# Fitting a nanobody to a PqqD family protein

A tryptophan sits on a helix of the target, a PqqD family protein from Bacteroidales, in a site that also includes a neighbouring strand. All structures and binding effects here are computed, not measured.

Target: MVRLDGFLFLKYEIIMRINTKFKLRDIAGETIIVNQGTPEADLTRIISLNTSARLLWNELSDKDFLIEDAAEILMEHYSVSEETAKKDATVWVDALKKCGIISAD

Starting nanobody: QVQLVETGGGLVQPGGSLKLSCAASGSTSDIKGMGWYRQAPGKQRELVATMFLMGITISEDSVKGRFTISRDNAKNTVYLQMNSLKPEDTAVYYCNAEGFSELGKEYWGQGTQVTVSS

Co-folded model of the target and the binder:
């Protein structure tokens, strides 16, 4: 916890959501994120997910979530420390926020 | 801090191939993703491909199927295999690394020239 000017700042309590217009498709052995609309209208970039990244997507779709929720999912499915799970969850979130797929409030 | 060194650029005929390499050194534990951007004369720098630690790959549609990004974690090195090169791929290719900092810290290499001449 970090206090600034008498306020408590808690970075890990930022609520996030996967934008519902995006879906997963399996194409040629890759899991790809697609816009629910026409693909040619919205896509200049192709985003592929491995097994762990896809797991987080499947578990967190249609939910409001925190970094801690994503980390807990990783710890439930893999033999990883909490430190590693939080770091990996942060990478997953940051990459998808950069692409406009996850919103944070 | 992080330093990035690119190699592998050069002159190649259309249809040819090149493999770019970017080795990271310094505080490499700060890196969450590494990738490649390119800038042709008179154009804005554009993403080519990026690979994050969590196995998320982002690439431009125009290079899909021709360019492949890969990484050797033991060497902290990212590669860009470029096949079926076209004159419009002519550009300076820059290695980029993103750090974990809340301020969005990015690191850039000096760039390597790729020229595809007909």
């Amino acid at each position: 916890m970090v206090r600034l000017d008498g306020f408590l700042f808690l970075k890990y309590e930022i609520i996030m959501r996967i934008n519902t217009k995006f879906k997963l498709r399996d194409i040629a052995g890759e899991t790809i994120i697609v816009n629910q609309g026409t693909p040619e209208a919205d896509l200049t970039r192709i985003i592929s997910l491995n097994t762990s990244a896809r797991l987080l997507w499947n578990e967190l779709s249609d939910k409001d979530f925190l970094i801690e929720d994503a980390a807990e999912i990783l710890m439930e499915h893999y033999s990883v420390s909490e430190e590693t799970a939080k770091k990996d969850a942060t990478v997953w979130v940051d990459a998808l926020k950069k692409c406009g797929i996850i919103s944070a409030d | 801090q992080v330093q990035l060194v690119e190699t592998g650029g050069g002159l190649v005929q259309p249809g040819g191939s090149l493999k770019l390499s970017c080795a990271a050194s310094g505080s490499t534990s700060d890196i969450k993703g590494m990738g490649w951007y390119r800038q042709a004369p008179g154009k804005q720098r554009e993403l080519v491909a990026t690979m994050f630690l969590m196995g998320i790959t982002i690439s431009e549609d125009s290079v899909k199927g021709r360019f492949t990004i890969s990484r050797d974690n033991a060497k902290n090195t990212v590669y860009l295999q470029m096949n079926s090169l076209k004159p419009e791929d002519t550009a300076v290719y820059y290695c980029n690394a993103e750090g974990f900092s809340e301020l969005g810290k990015e690191y850039w290499g000096q760039g390597t020239q790729v020229t595809v001449s007909s």

Numbering is sequential along each chain, without an antibody scheme. Every mutation is in the binder and is made on the running best, initially the starting nanobody.

## Mutant 1

Do G55→V, S59→I and F100→W weaken predicted binding? Yes, greatly, and no reliable pose emerges. Originally, G55 and S59 in CDR2 form backbone hydrogen bonds with target N50 and I46, while F100 in CDR3 rests against target K87 and V91. Any of the three enlargements could be responsible.

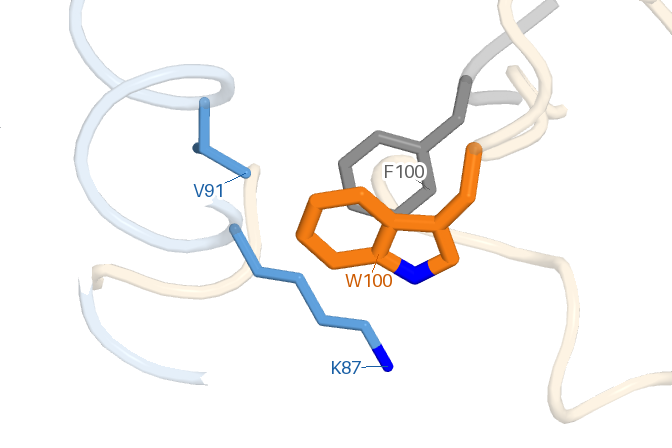
F100→W near target K87 and V91, with the old side chain gray, the new one orange and target residues blue. These views use one predicted model apiece and draw its polar contacts as dashes; the discussion ignores those that don't recur across predictions.

## Mutant 2

How does the S29→K, F52→W, G55→V mutant compare with the running best? It is predicted to bind far more weakly, with no settled placement. S29 in CDR1 only grazes target K87, but F52 in CDR2 covers target V91 and A95. Like-charge repulsion and crowding are both possible.

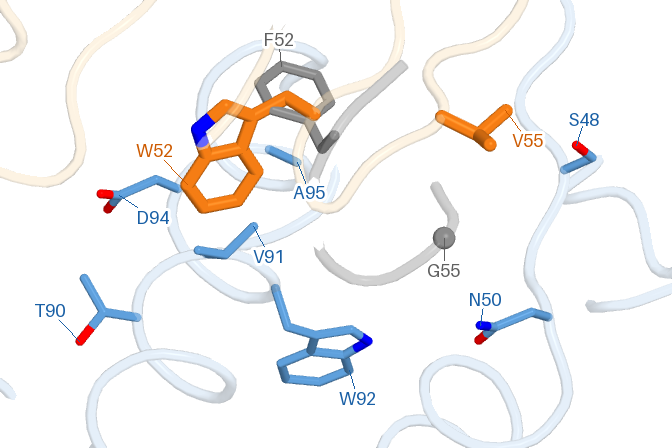
G55→V and F52→W laid onto the earlier pose, near target N50, V91 and A95.

## Mutant 3

Do S29→T, G55→R and F100→W damage binding? They do, severely, in a prediction that leaves the pose uncertain. Arginine brings bulk and charge to the backbone link with target N50, though its effect cannot be separated from the others.

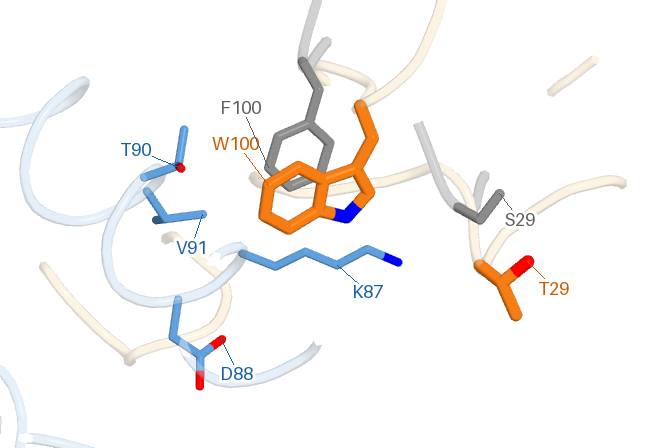
F100→W and S29→T near target K87, D88 and V91.

## Mutant 4

Does I56→Q make the binder less effective? Yes, much less, by a prediction with no dependable pose. I56 in CDR2 nestles among target L49, A53, W92 and A95. A polar amide probably gains little in this hydrophobic patch to repay the water it sheds.

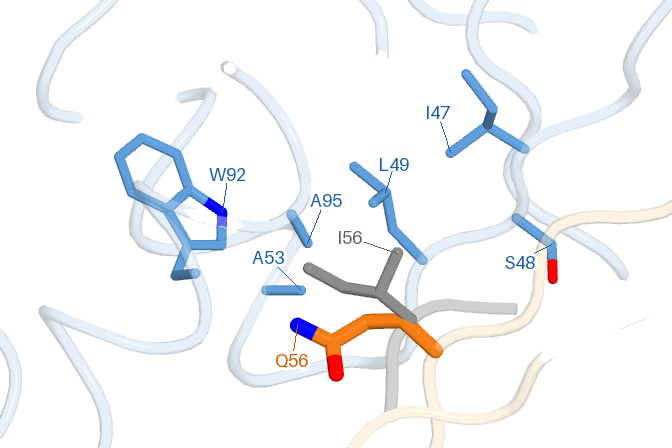
I56→Q laid onto the earlier pose, near target L49, A53, W92 and A95.

## Mutant 5

How does F52→N compare with the running best? Modelled binding is far weaker, and placement is unresolved. Small, polar asparagine seems a poor substitute for the ring covering target V91 and A95.

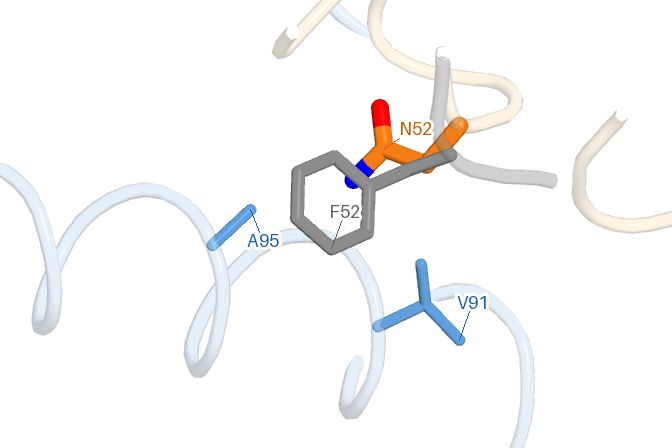
F52→N near target V91 and A95.

## Mutant 6

Does F100→W alone damage binding? It does; predicted binding suffers and the pose becomes doubtful. The larger ring may fit poorly against target K87 and V91. This loss is smaller than in mutants 1 and 3, suggesting their other mutations also cost something.

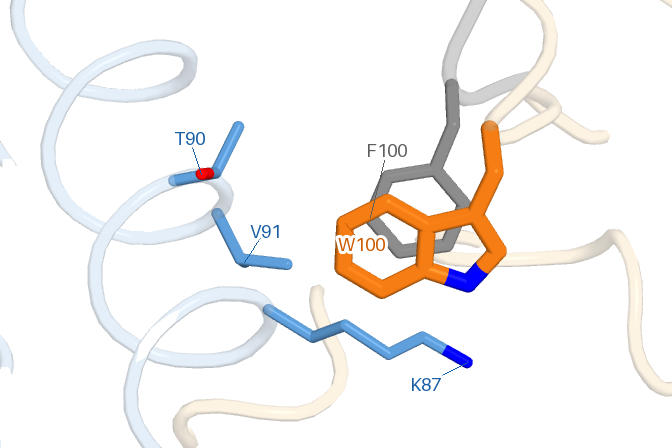
F100→W near target K87, T90 and V91.

## Mutant 7

Does G55→M make the binder less effective? No, it is predicted to be far more effective and becomes the running best. M55 keeps the backbone bond with target N50 and adds packing against target A53, D88 and W92, while binder M54 releases target S52, D88 and V91. Flexible, unbranched and nonpolar, methionine may suit this spot better than the valine or arginine tried earlier alongside other mutations.

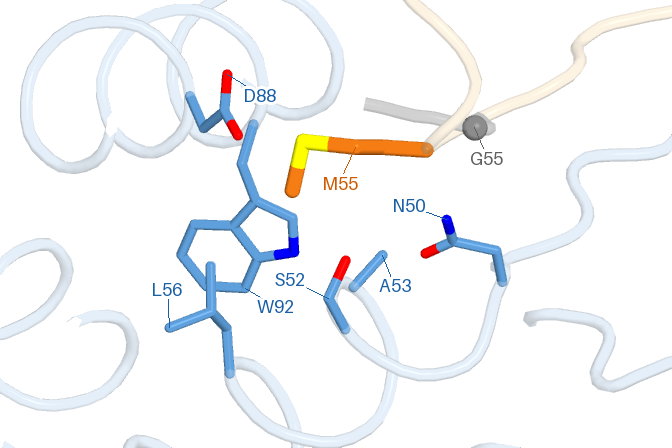
G55→M near target N50, A53, D88 and W92.

## Mutant 8

How does the L53→F, M55→P, S59→G mutant compare with the running best? Expected binding is far weaker, with no convincing pose. L53 in CDR2 normally touches target V91. Proline removes methionine's reach and a backbone NH, and glycine may loosen the pairing with target I46, but neither is tested alone.

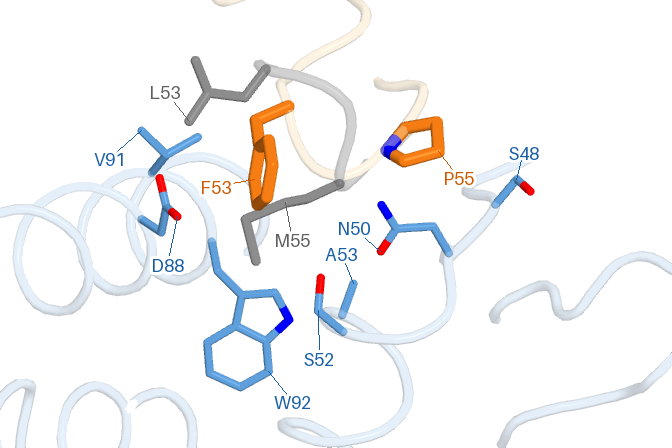
M55→P and L53→F near target N50, V91 and W92.

## Mutant 9

Does K32→Y damage binding? It does, heavily, in the prediction, and no clear pose remains. K32 in CDR1 forms a salt bridge with target D94, which neutral tyrosine cannot reproduce. That charge pair probably helps position the binder.

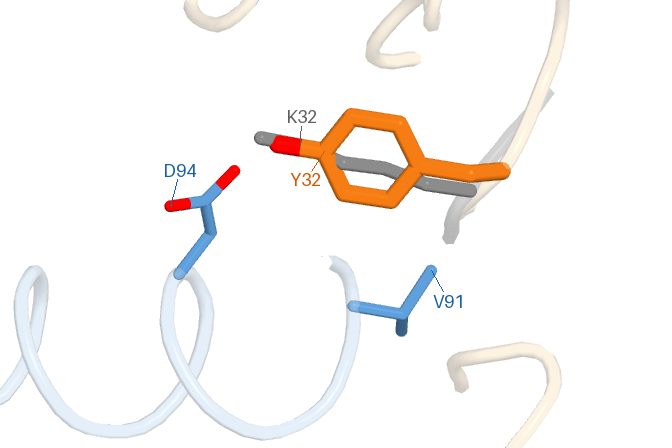
K32→Y near target V91 and D94.

## Mutant 10

Does S59→T make the binder less effective? No, it is predicted to be more effective, and T59 is carried forward. The backbone bond with target I46 persists, while binder framework residue D61 stops touching I46. Threonine generally suits strands, but the contacts do not explain the gain.

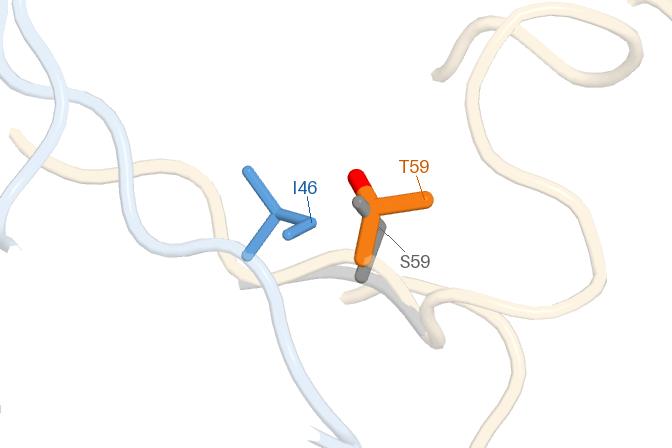
S59→T beside target I46.

## Mutant 11

How does the K32→Y, F52→V, T59→N mutant compare with the running best? It is predicted to bind far more weakly. Y32 trades the salt bridge for contact with target V91, V52 reaches only target A95, and N59 keeps the backbone bond. Binder M55 gains target N50 packing but loses D88 and W92, and binder I56 loses target A95. The grip on the helix appears to slip.

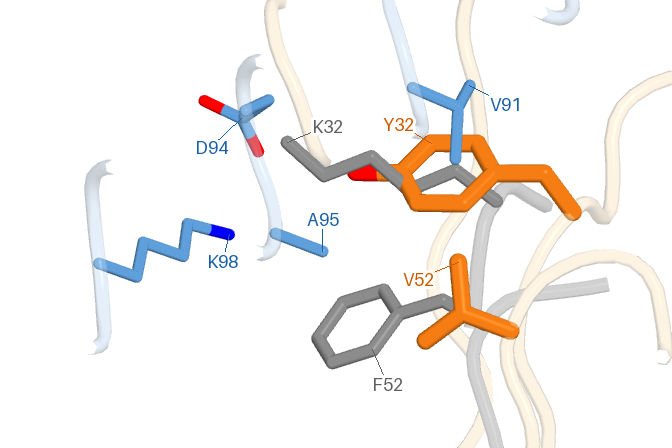
K32→Y and F52→V near target V91, D94 and A95.

## Mutant 12

Do L53→I, T57→L and E98→R damage binding? They do; predicted binding falls sharply, without a trustworthy pose. Beforehand, L53 touches target V91, T57 in CDR2 pairs backbones with target S48, and E98 in CDR3 forms a salt bridge with target K98. Reversing that charge may cause repulsion, though the other mutations could contribute.

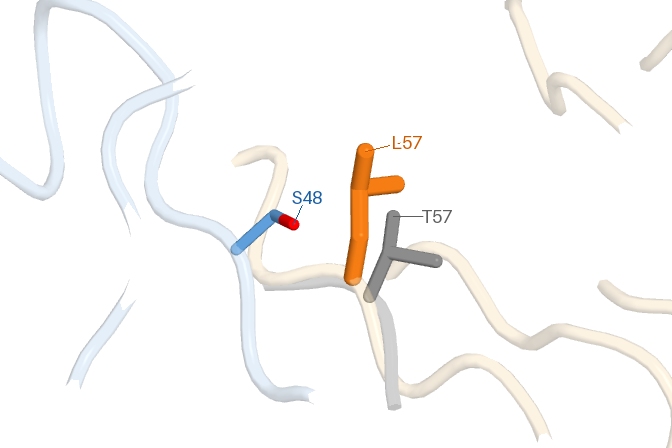
T57→L beside target S48.

## Mutant 13

Do S29→D, F52→M and T59→W make the binder less effective? Yes, according to the prediction. D29 makes no lasting contact, and M52 only brushes target V91 and A95. W59 keeps its backbone bond and adds packing on target I46, and binder K32 gains target V91, but binder framework residue E60 loses its salt bridge with target R45. The losses apparently outweigh the additions.

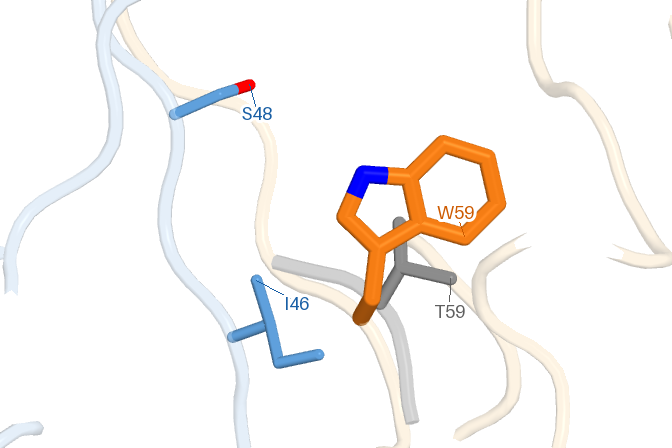
T59→W near target I46 and S48.

## Mutant 14

How does F52→G compare with the running best? Computed binding is far weaker, and the pose is unreliable. Glycine leaves no side chain to cover target V91 and A95, reinforcing the inference from asparagine that this spot needs a sizeable hydrophobic surface.

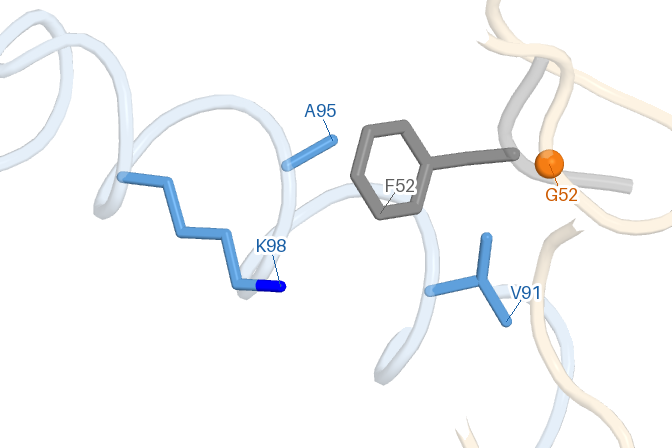
F52→G near target V91, A95 and K98.

## Mutant 15

Do M54→L, E98→S and F100→Q damage binding? They do, greatly, with no firm pose predicted. M54 in CDR2 contributes a backbone bond to target N50, which leucine could in principle keep. The other mutations remove the charge facing target K98 and the ring against target K87 and V91, so the cause is ambiguous.

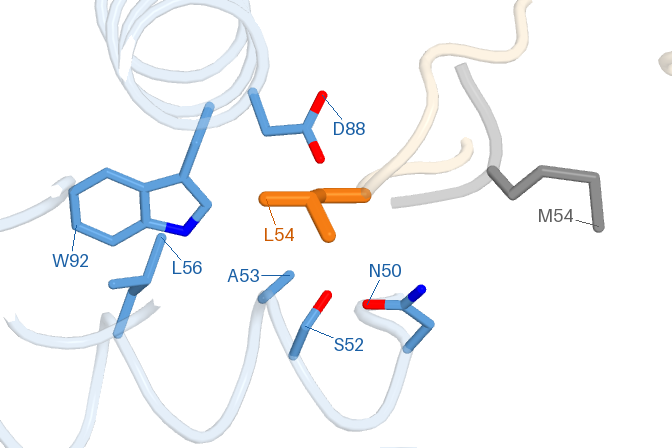
M54→L laid onto the earlier pose, near target N50, S52 and D88.

## Mutant 16

Do S29→A, M54→G and I56→T make the binder less effective? Yes, predicted binding drops steeply and placement is uncertain. I56 now lies against target L49, W92, A95 and L96. Smaller, polar threonine plausibly repeats glutamine's mismatch, although glycine could also unsettle the loop near target N50.

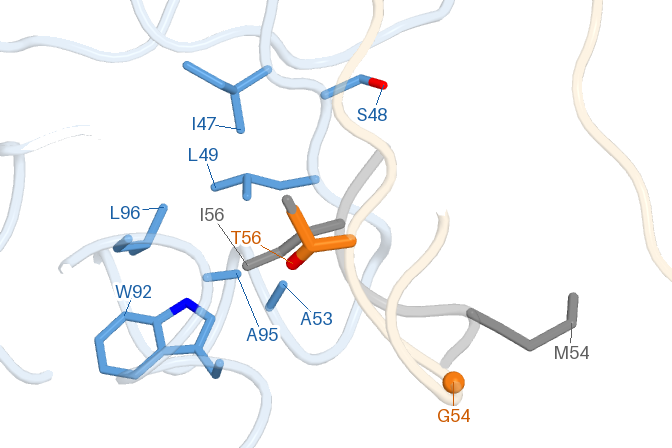
I56→T and M54→G near target L49, W92, A95 and L96.

## Mutant 17

How does the F52→Y, M54→D, E98→L mutant compare with the running best? It is predicted to bind more tightly, and all three mutations are kept. Y52 still covers target V91 and A95, and D54 preserves the backbone bond to target N50. L98 gives up the salt bridge and merely skims target K98, so that pair appears dispensable here. The contacts neither explain the gain nor single out one mutation.

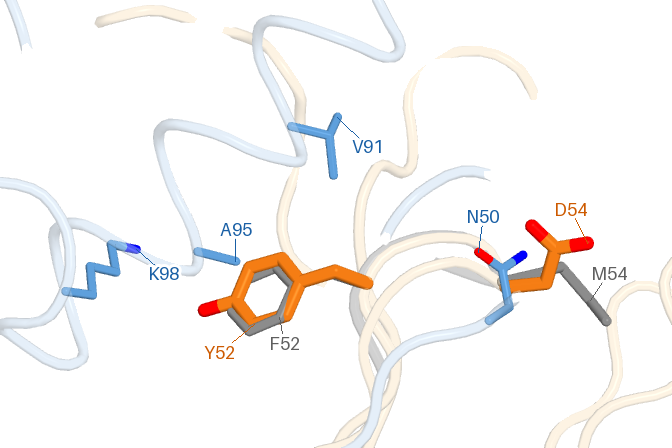
F52→Y and M54→D near target N50, V91, A95 and K98.

## Mutant 18

Does I58→A damage binding? It does; modelled binding suffers. I58 in CDR2 fills the space against target R45, I47 and C99, whereas alanine only grazes target I46 and I47. Binder Y52 also loses target V91, suggesting that the larger side chain supports packing beyond its own site.

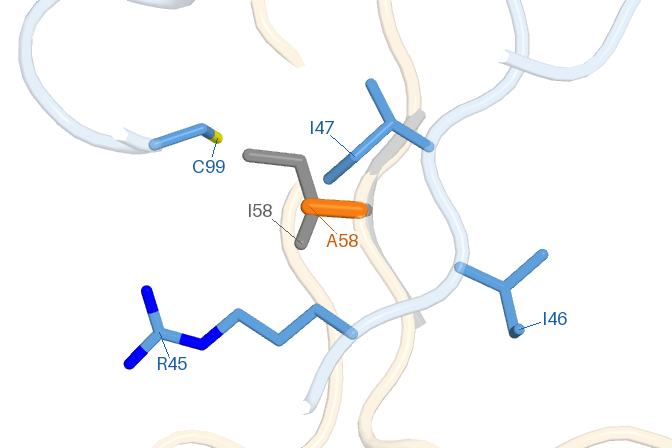
I58→A near target R45, I46, I47 and C99.

## What this target wants

The best design overall is mutant 17, carrying F52→Y, M54→D, G55→M, S59→T and E98→L. It has a confidently modelled interface and is predicted to bind far better than the start.

Final nanobody: QVQLVETGGGLVQPGGSLKLSCAASGSTSDIKGMGWYRQAPGKQRELVATMYLDMITITEDSVKGRFTISRDNAKNTVYLQMNSLKPEDTAVYYCNALGFSELGKEYWGQGTQVTVSS

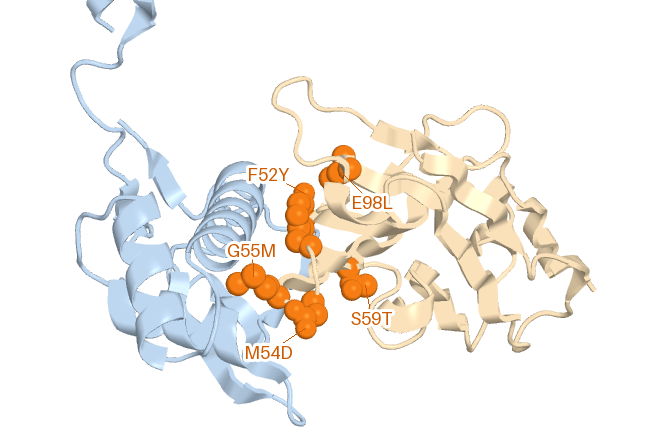
The final complex, with the target pale blue, the binder pale orange and side chains that differ from the start as orange spheres.

The predictions favor a CDR2 whose backbone pairs with target N50, S48 and I46 through binder positions 55, 57 and 59, with threonine preferred to serine at 59. Hydrophobic side chains complete the fit: binder M55 and I56 against target W92, I58 against target I47 and C99, and phenylalanine or tyrosine at 52 over target V91 and A95.

Around this core, they favor keeping binder F100 and the salt bridge from binder K32 to target D94. Binder E60 and K64 retain salt bridges with target R45 and E30, though neither is mutated. Binder positions 54 and 98 appear more tolerant.

The changes to avoid, on these predictions, are small side chains at binder positions 52 and 58, polar ones at 56, loss of the positive charge at 32, and tryptophan at 100.